Engineer: Which surface of the target does this binder cover?

Analyst: A broad one on the GyrI-like small molecule binding domain-containing protein, built from helices, strands and loops. It mixes exposed aromatic side chains with both acidic and basic residues. The binder is a two-helix minibinder, and both helices touch the target.

Engineer: These are the two chains we start from.

Target: MDEMNMHEGLDYKIKEGIPKISDMPMQQVVSIDVIGDPNTETSKLMKPLYTAAYGVRKIYKANGHVFKVDKLRGRWPQINMVKNKSDWIGTYALPLPNDVTNLPTSGQDIDNVKLEQWQYGKVAYILHVGSYANEGKTIEILLDYISSNGMKIIENSHEEIYLSDPTKTDRDKLKTIILYRICPK

Starting binder: SLEEELKELREEQKEIRKELKKVKDEIEKVENDEKKIRAQFLYDALLYAEDYLQEDIEEVEEEIRRR

Co-folded model of the target and the binder:
């Protein structure tokens, strides 16, 4: 029973501000869409998402296959989606083992969650450390790197992966991977 | 072993609790509505992850007691 790796192709220990190009395989995820005003009840989206992911984990554990639920991913496409706050569209997801074929069917708490495959292929990513308010500079570094490598972003592929820092550093700062799918210019 | 599993689970719980504090501070600090809401989503996500982790810890503790 090998430990499953839900973030193949990503280095969670990448140094702040140093972008990287990588190849990521397709990833089964459980996901939930964010549609409308983002000020609405956040727990109504996160509870069913986590219920589904941990439901799968419980089934796998009962069959002798333990996996750790990995970090939350969020996709925030830019195109047309922010005409006003009520049109805000994004998707949160948790990676699952790639051989999952069904979500647990209790039917309660998971009605708006779906099992789907997130395609990646060639990606470019960078680690942002600190407040979300300061992401703009980090995104500029990543976009410049992509362009300088003869690549362009695939439209609407902005993705964030919300890390935790397991080290003993006293830095009380958030860590977020910012990622785009990319292709040749 | 159950003891190693319990140690790993407890270490993960400490990490999540540290992240909860960081995200709570971000919610209080950031002024942009979009970014505040994204922090709130992450906070709720970590709360549910911590709840499930606590269930795992309790199951392992009970299994150790039954030995």
């Amino acid at each position: 029973m090998d430990e499953m790796n839900m973030h193949e192709g990503l280095d969670y220990k990448i140094k702040e501000g140093i972008p990287k190009i990588s190849d990521m395989p397709m990833q089964q995820v459980v996901s939930i869409d964010v549609i409308g005003d983002p000020n609405t009840e956040t727990s109504k989206l996160m509870k069913p998402l986590y219920t589904a992911a941990y439901g799968v984990r419980k089934i796998y554990k009962a069959n002798g296959h333990v996996f750790k639920v990995d970090k939350l991913r969020g996709r925030w496409p830019q195109i047309n989606m922010v005409k006003n706050k009520s049109d805000w569209i994004g998707t949160y997801a948790l990676p699952l083992p790639n051989d999952v074929t069904n979500l647990p069917t209790s039917g309660q708490d998971i009605d708006n969650v779906k099992l789907e495959q997130w395609q990646y292929g060639k990606v470019a990513y960078i680690l942002h450390v600190g407040s979300y308010a300061n992401e703009g500079k980090t995104i500029e570094i990543l976009l410049d790197y992509i362009s300088s490598n003869g690549m362009k972003i695939i439209e609407n592929s902005h993705e964030e992966i919300y890390l935790s820092d397991p080290t003993k550093t006293d830095r009380d700062k958030l860590k977020t991977i910012i990622l785009y799918r990319i292709c040749p210019k | 072993s159950l003891e190693e599993e319990l140690k790993e689970l407890r270490e993960e719980q400490k990490e999540i609790r540290k992240e909860l504090k960081k995200v709570k501070d971000e919610i209080e600090k950031v002024e942009n509505d979009e970014k505040k809401i994204r922090a709130q989503f992450l906070y709720d996500a970590l709360l549910y992850a911590e709840d499930y982790l606590q269930e795992d810890i309790e199951e392992v503790e009970e299994e150790i007691r039954r030995r």

Engineer: How far can the answers be trusted?

Analyst: Every structure and every binding effect discussed here is computed; none has been measured.

Engineer: The first mutant combines Glu5Gln, Glu26Val and Arg38Lys. On the binder's first helix, Glu5 forms a salt bridge with target Lys61, and Glu26 hydrogen-bonds to Ser131 and the backbone of Tyr132. On the second helix, Arg38 lies against Trp76 and pairs with Glu135 and Glu160. What happens?

Analyst: It is predicted to bind much more weakly, so the starting design remains the best design so far. Gln5 hardly meets Lys61, Val26 keeps only Leu174, and Lys38 holds Glu160 but not Glu135. Lost charge pairs and hydrogen bonds are a plausible cause, though the three substitutions can't be separated.

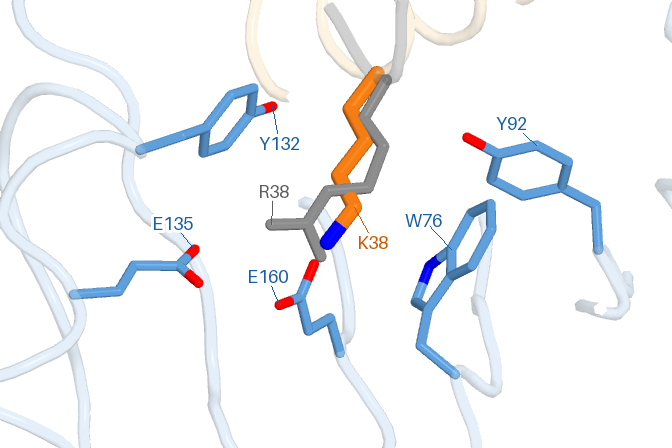
Close-up of Arg38Lys, with the old side chain gray, the new one orange and target residues Trp76, Tyr92, Tyr132, Glu135 and Glu160 blue. In every panel, a dashed line is a polar contact in that particular model; the text follows the consensus of the predictions, so the two can differ.

Engineer: Now Arg38Phe alone, again on the starting design. The arginine has the same partners: Trp76, Glu135 and Glu160.

Analyst: Predicted binding is again much weaker, and the best design so far is unchanged. The model can't place Phe38 reliably, so there are no new contacts to read. A likely reason is that phenylalanine has no charge to offer the two glutamates.

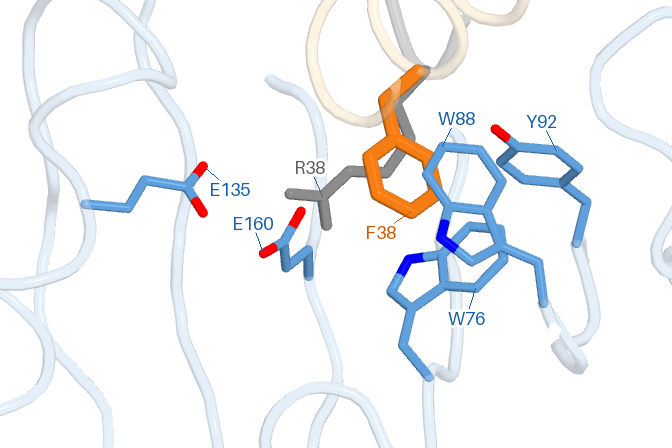
Close-up of Arg38Phe with target residues Trp76, Trp88, Tyr92, Glu135 and Glu160.

Engineer: The next mutant is Lys22Asn, on the first helix. Lys22 sits against target Asp172.

Analyst: This one is predicted to bind more tightly, and Lys22Asn is carried forward. Asn22 still touches Asp172. Elsewhere, Glu59 takes over from Glu5 as the partner of Lys61, while Glu12 and Glu19 each lose a contact. Nothing in these contacts explains the gain.

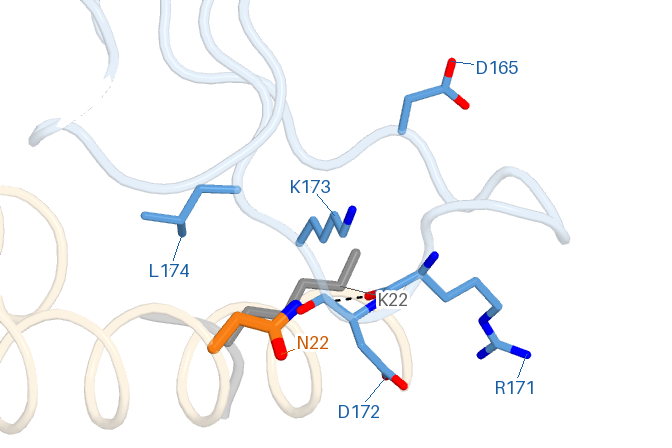
Close-up of Lys22Asn with target residues Asp165, Arg171, Asp172, Lys173 and Leu174.

Engineer: With Asn22 in place, take Tyr52Asp. Tyr52 is on the second helix, against target Tyr50 and Tyr54.

Analyst: The model expects far weaker binding, so Tyr52 stays. Asp52 gains a salt bridge with Arg57 and keeps Tyr54, but loses Tyr50, and the binder's predicted pose changes. Perhaps a small charged residue can't replace an aromatic one beside two tyrosines, even with a new charge pair.

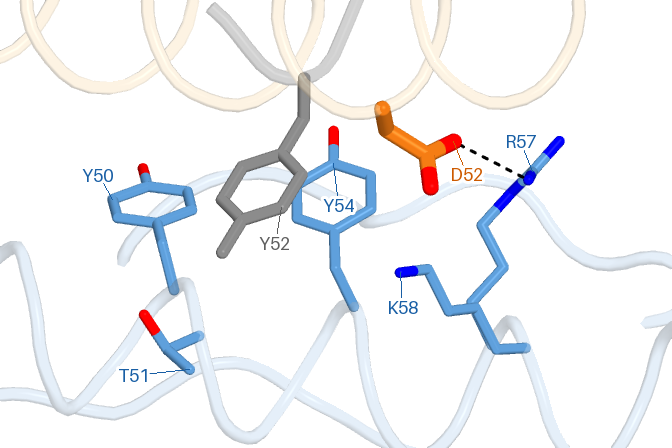
Close-up of Tyr52Asp with target residues Tyr50, Thr51, Tyr54, Arg57 and Lys58.

Engineer: Then a triple mutant: Glu19Lys, Ile37Met and Arg38Phe. Glu19 touches Ser164, Ile37 touches Pro38, and Arg38 touches Trp76 and Tyr132 while pairing with Glu135 and Glu160.

Analyst: It is predicted to bind much more weakly, and the best design so far stands. None of the three new side chains is placed with confidence. Arg38Phe had the same result alone, so losing that positive charge probably matters here too; the share of the other two is unknown.

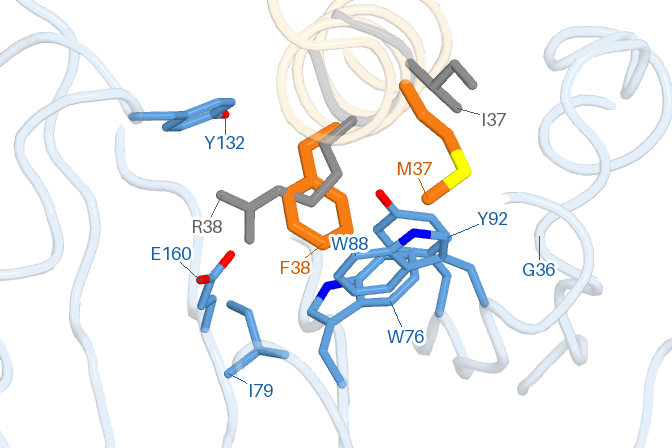
Close-up of Arg38Phe and Ile37Met, the variant laid onto the earlier design's pose, with target residues Gly36, Trp76, Ile79, Trp88, Tyr92, Tyr132 and Glu160.

Engineer: What about Asp33Tyr with Tyr52Ile? Asp33 begins the second helix's contacts with a salt bridge to Lys85, and Tyr52 still lies on Tyr50 and Tyr54.

Analyst: Much weaker binding is predicted, and neither substitution is kept. Tyr33 touches Pro38 and Lys85 without the salt bridge, while Ile52 still reaches both tyrosines. The lost charge pair may contribute, but the pair of edits can't be split.

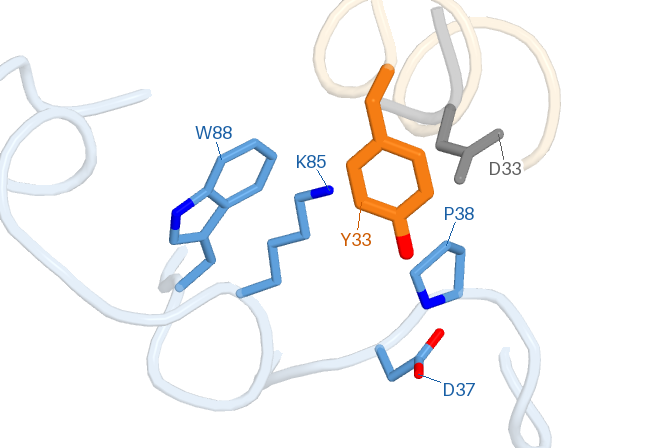
Close-up of Asp33Tyr with target residues Asp37, Pro38, Lys85 and Trp88.

Engineer: The next mutant joins Arg38Lys, Gln40Lys and Asp44Ala. Arg38 has the partners just described, Gln40 makes only slight contact with Thr42, and Asp44 hydrogen-bonds to Thr42 and to the backbone of Ser43.

Analyst: Predicted binding is about the same, so the best design so far is retained. Lys38 keeps both glutamates, Lys40 grazes Asn39 and Thr42, and Ala44 keeps Thr42 and Met46 but loses the hydrogen bonds. Lysine probably serves at 38 because it keeps the positive charge. Whether losing Asp44 costs nothing or is offset is unclear.

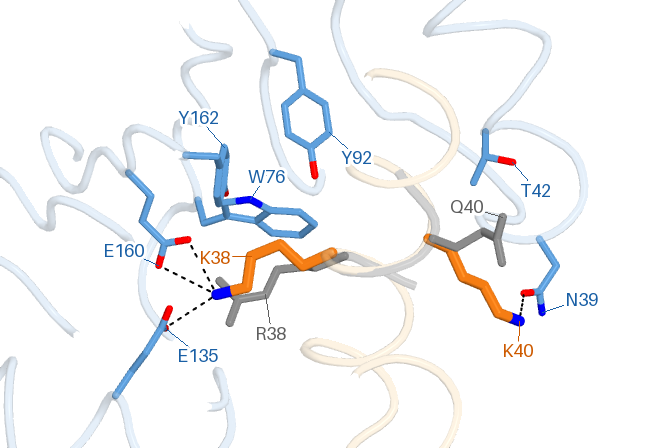
Close-up of Arg38Lys and Gln40Lys with target residues Asn39, Thr42, Trp76, Tyr92, Glu135, Glu160 and Tyr162.

Engineer: Consider Glu34Met alone. Glu34, on the second helix, rests against Trp88.

Analyst: The prediction barely moves, and Glu34 stays for now. Met34 touches Trp88 and adds Lys85. A nonpolar side chain suits a tryptophan, but here the extra contact brings no predicted gain.

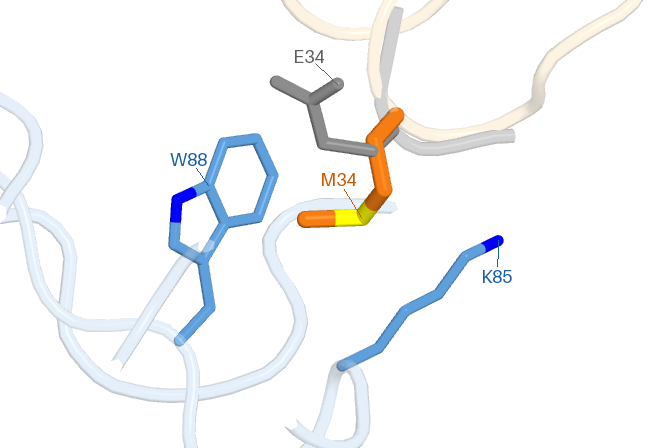
Close-up of Glu34Met with target residues Lys85 and Trp88.

Engineer: And Glu34Phe together with Arg38Lys? Glu34 has only Trp88, while Arg38 has Trp76, Tyr132 and the two glutamates.

Analyst: This mutant is predicted to bind more tightly, and both substitutions join Lys22Asn in the best design so far. Phe34 reaches Trp76, Ile79 and Trp88, and Lys38 keeps all of arginine's partners. The larger aromatic contact is a likely source of the gain, although Glu34Phe was not tested alone.

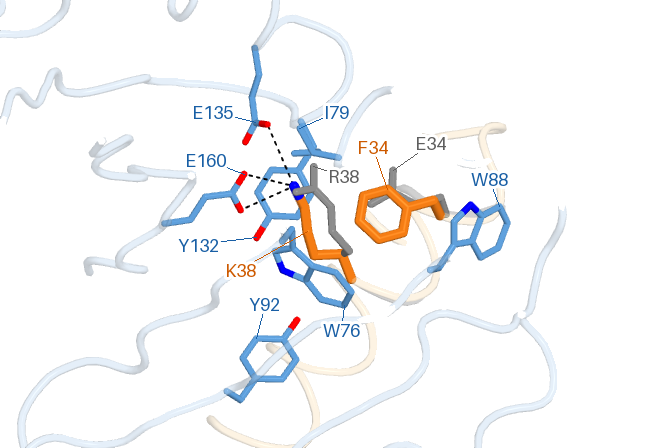
Close-up of Arg38Lys and Glu34Phe with target residues Trp76, Ile79, Trp88, Tyr92, Tyr132, Glu135 and Glu160.

Engineer: On that background, Glu12Tyr and Glu15Met. Both positions are on the first helix and make little contact: Glu12 near Lys68, Glu15 near Ser164, Asp165 and Pro166.

Analyst: No real change in binding is predicted, so both glutamates remain. Tyr12 now lies on Lys68, and Met15 on Ser164 and Pro166. Binder Lys18, however, loses Asp172, and Asp33 loses Pro38. Gains and losses may cancel.

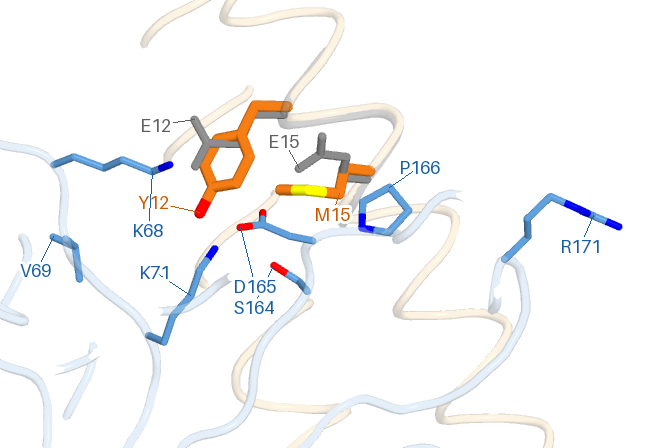
Close-up of Glu15Met and Glu12Tyr with target residues Lys68, Val69, Lys71, Ser164, Asp165, Pro166 and Arg171.

Engineer: Next, Lys35Ala, Gln40Lys and Tyr48Gln, all on the second helix. Lys35 touches Tyr132 and Ala133, and Gln40 touches Thr42. Tyr48 covers Ser43, Met46, Lys47 and Tyr50, with a hydrogen bond to the backbone of Ser43.

Analyst: Tighter binding is predicted, and all three are carried forward. Ala35 keeps its neighbors, Lys40 only skims Pro38 and Thr42, and Gln48 retains just Lys47 and Tyr50. Contacts shrink overall, so they don't explain the improvement, and no single substitution can claim it.

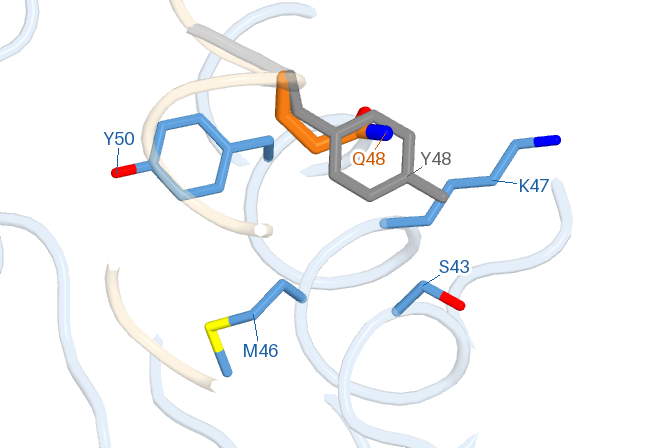
Close-up of Tyr48Gln with target residues Ser43, Met46, Lys47 and Tyr50.

Engineer: Ala49Val is a small step on the same helix. Ala49 only just meets Tyr50.

Analyst: It is modelled as binding about equally well, and Ala49 stays. Val49 makes fuller contact with Tyr50, but the slightly larger nonpolar surface seems to add little.

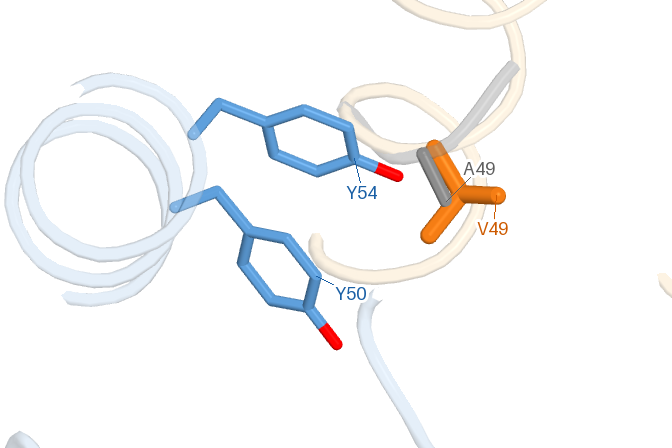
Close-up of Ala49Val with target residues Tyr50 and Tyr54.

Engineer: Try Ala35Glu, then. Ala35 lies on Tyr132 and Ala133.

Analyst: Predicted binding is essentially level, and Ala35 is kept. Glu35 touches the same two residues and gains no charged partner, which may be why the added charge has no visible effect.

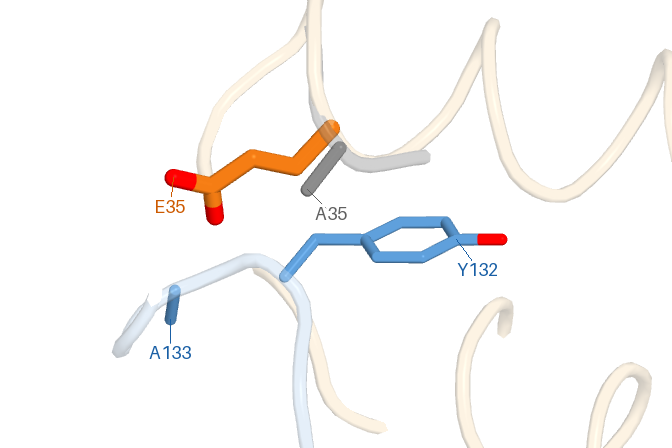
Close-up of Ala35Glu with target residues Tyr132 and Ala133.

Engineer: Another triple: Ile37Phe, Phe41Leu and Asp44Gly. Ile37 touches Gly36 and Trp88. Phe41 contacts Val34, Thr42, Leu45, Met46, Trp76 and Tyr92. Asp44 hydrogen-bonds to Thr42 and the Ser43 backbone.

Analyst: It is predicted to bind more weakly, so none is adopted. Phe37 adds Pro38 and Trp76, but Leu41 keeps only Thr42 and Tyr92, and Gly44 loses its hydrogen bonds. The smaller, non-aromatic residue at 41 may leave the nonpolar patch poorly filled, though the three effects remain entangled.

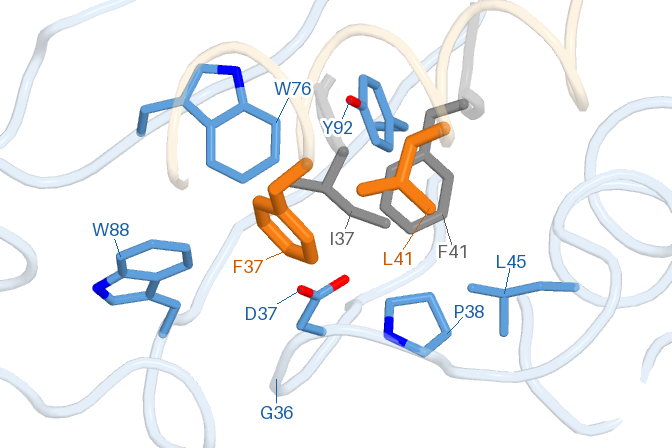
Close-up of Phe41Leu and Ile37Phe with target residues Gly36, Asp37, Pro38, Leu45, Trp76, Trp88 and Tyr92.

Engineer: And Glu26Thr with Tyr52Leu? Glu26 hydrogen-bonds to Ser131 and the Tyr132 backbone and also touches Leu174; Tyr52 touches Tyr50 and Tyr54.

Analyst: Much weaker binding is predicted, and the best design so far holds. Thr26 keeps only Leu174, while Leu52 still meets both tyrosines. Losing Glu26's hydrogen bonds is a reasonable suspect, but salt bridges nearer the other end of the interface also rearrange, and the two substitutions were not separated.

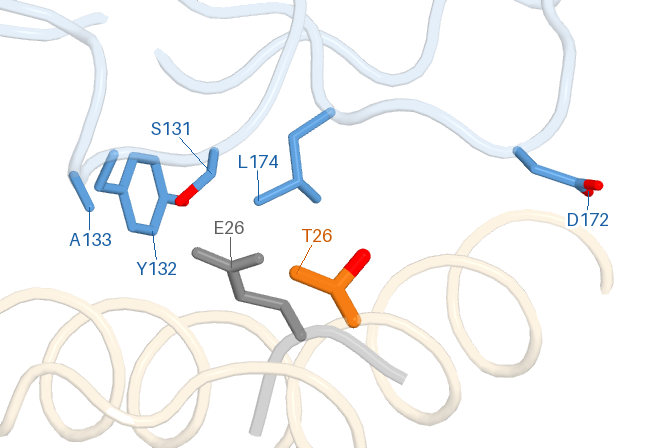
Close-up of Glu26Thr with target residues Ser131, Tyr132, Ala133, Asp172 and Leu174.

Engineer: So which design finishes as the best?

Analyst: The one carrying Lys22Asn, Glu34Phe, Lys35Ala, Arg38Lys, Gln40Lys and Tyr48Gln. It is predicted to bind much more tightly than the starting design.

Final binder: SLEEELKELREEQKEIRKELKNVKDEIEKVENDFAKIKAKFLYDALLQAEDYLQEDIEEVEEEIRRR

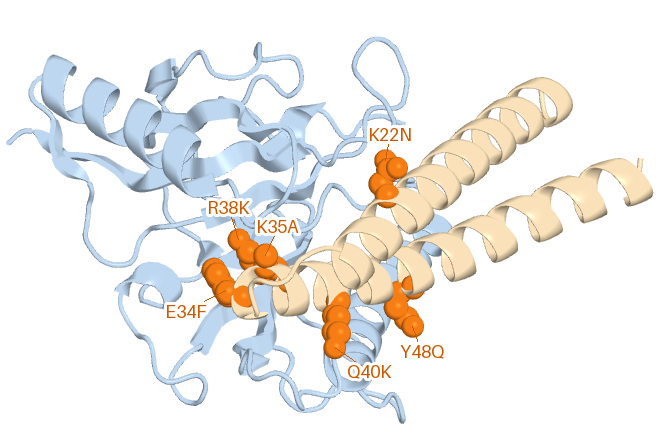
The whole final complex, target pale blue and binder pale orange, with side chains that differ from the start as orange spheres.

Engineer: What does this target want from a binder?

Analyst: The predictions favor a positive charge at binder position 38, facing Glu135 and Glu160. Lysine can serve there, while phenylalanine fares badly. At 34, they favor a large aromatic residue against Trp76, Ile79 and Trp88, with the caveat that Phe34 arrived alongside Lys38; methionine alone was neutral.

Position 52 favors tyrosine between Tyr50 and Tyr54. Aspartate is clearly disfavored; isoleucine and leucine appeared only in poor combinations. Keeping Glu26 for its hydrogen bonds, Phe41 for the nonpolar patch and Asp33 for Lys85 also looks prudent, though each was changed only alongside other residues.

Other positions look more forgiving. Asparagine is favored at 22 for reasons the contacts don't show. Position 35 accepts alanine or glutamate about equally, and valine at 49 is neutral. Above all, avoid trading a charged or hydrogen-bonding partner for a side chain that can't replace it, and don't assume that more contact means tighter predicted binding.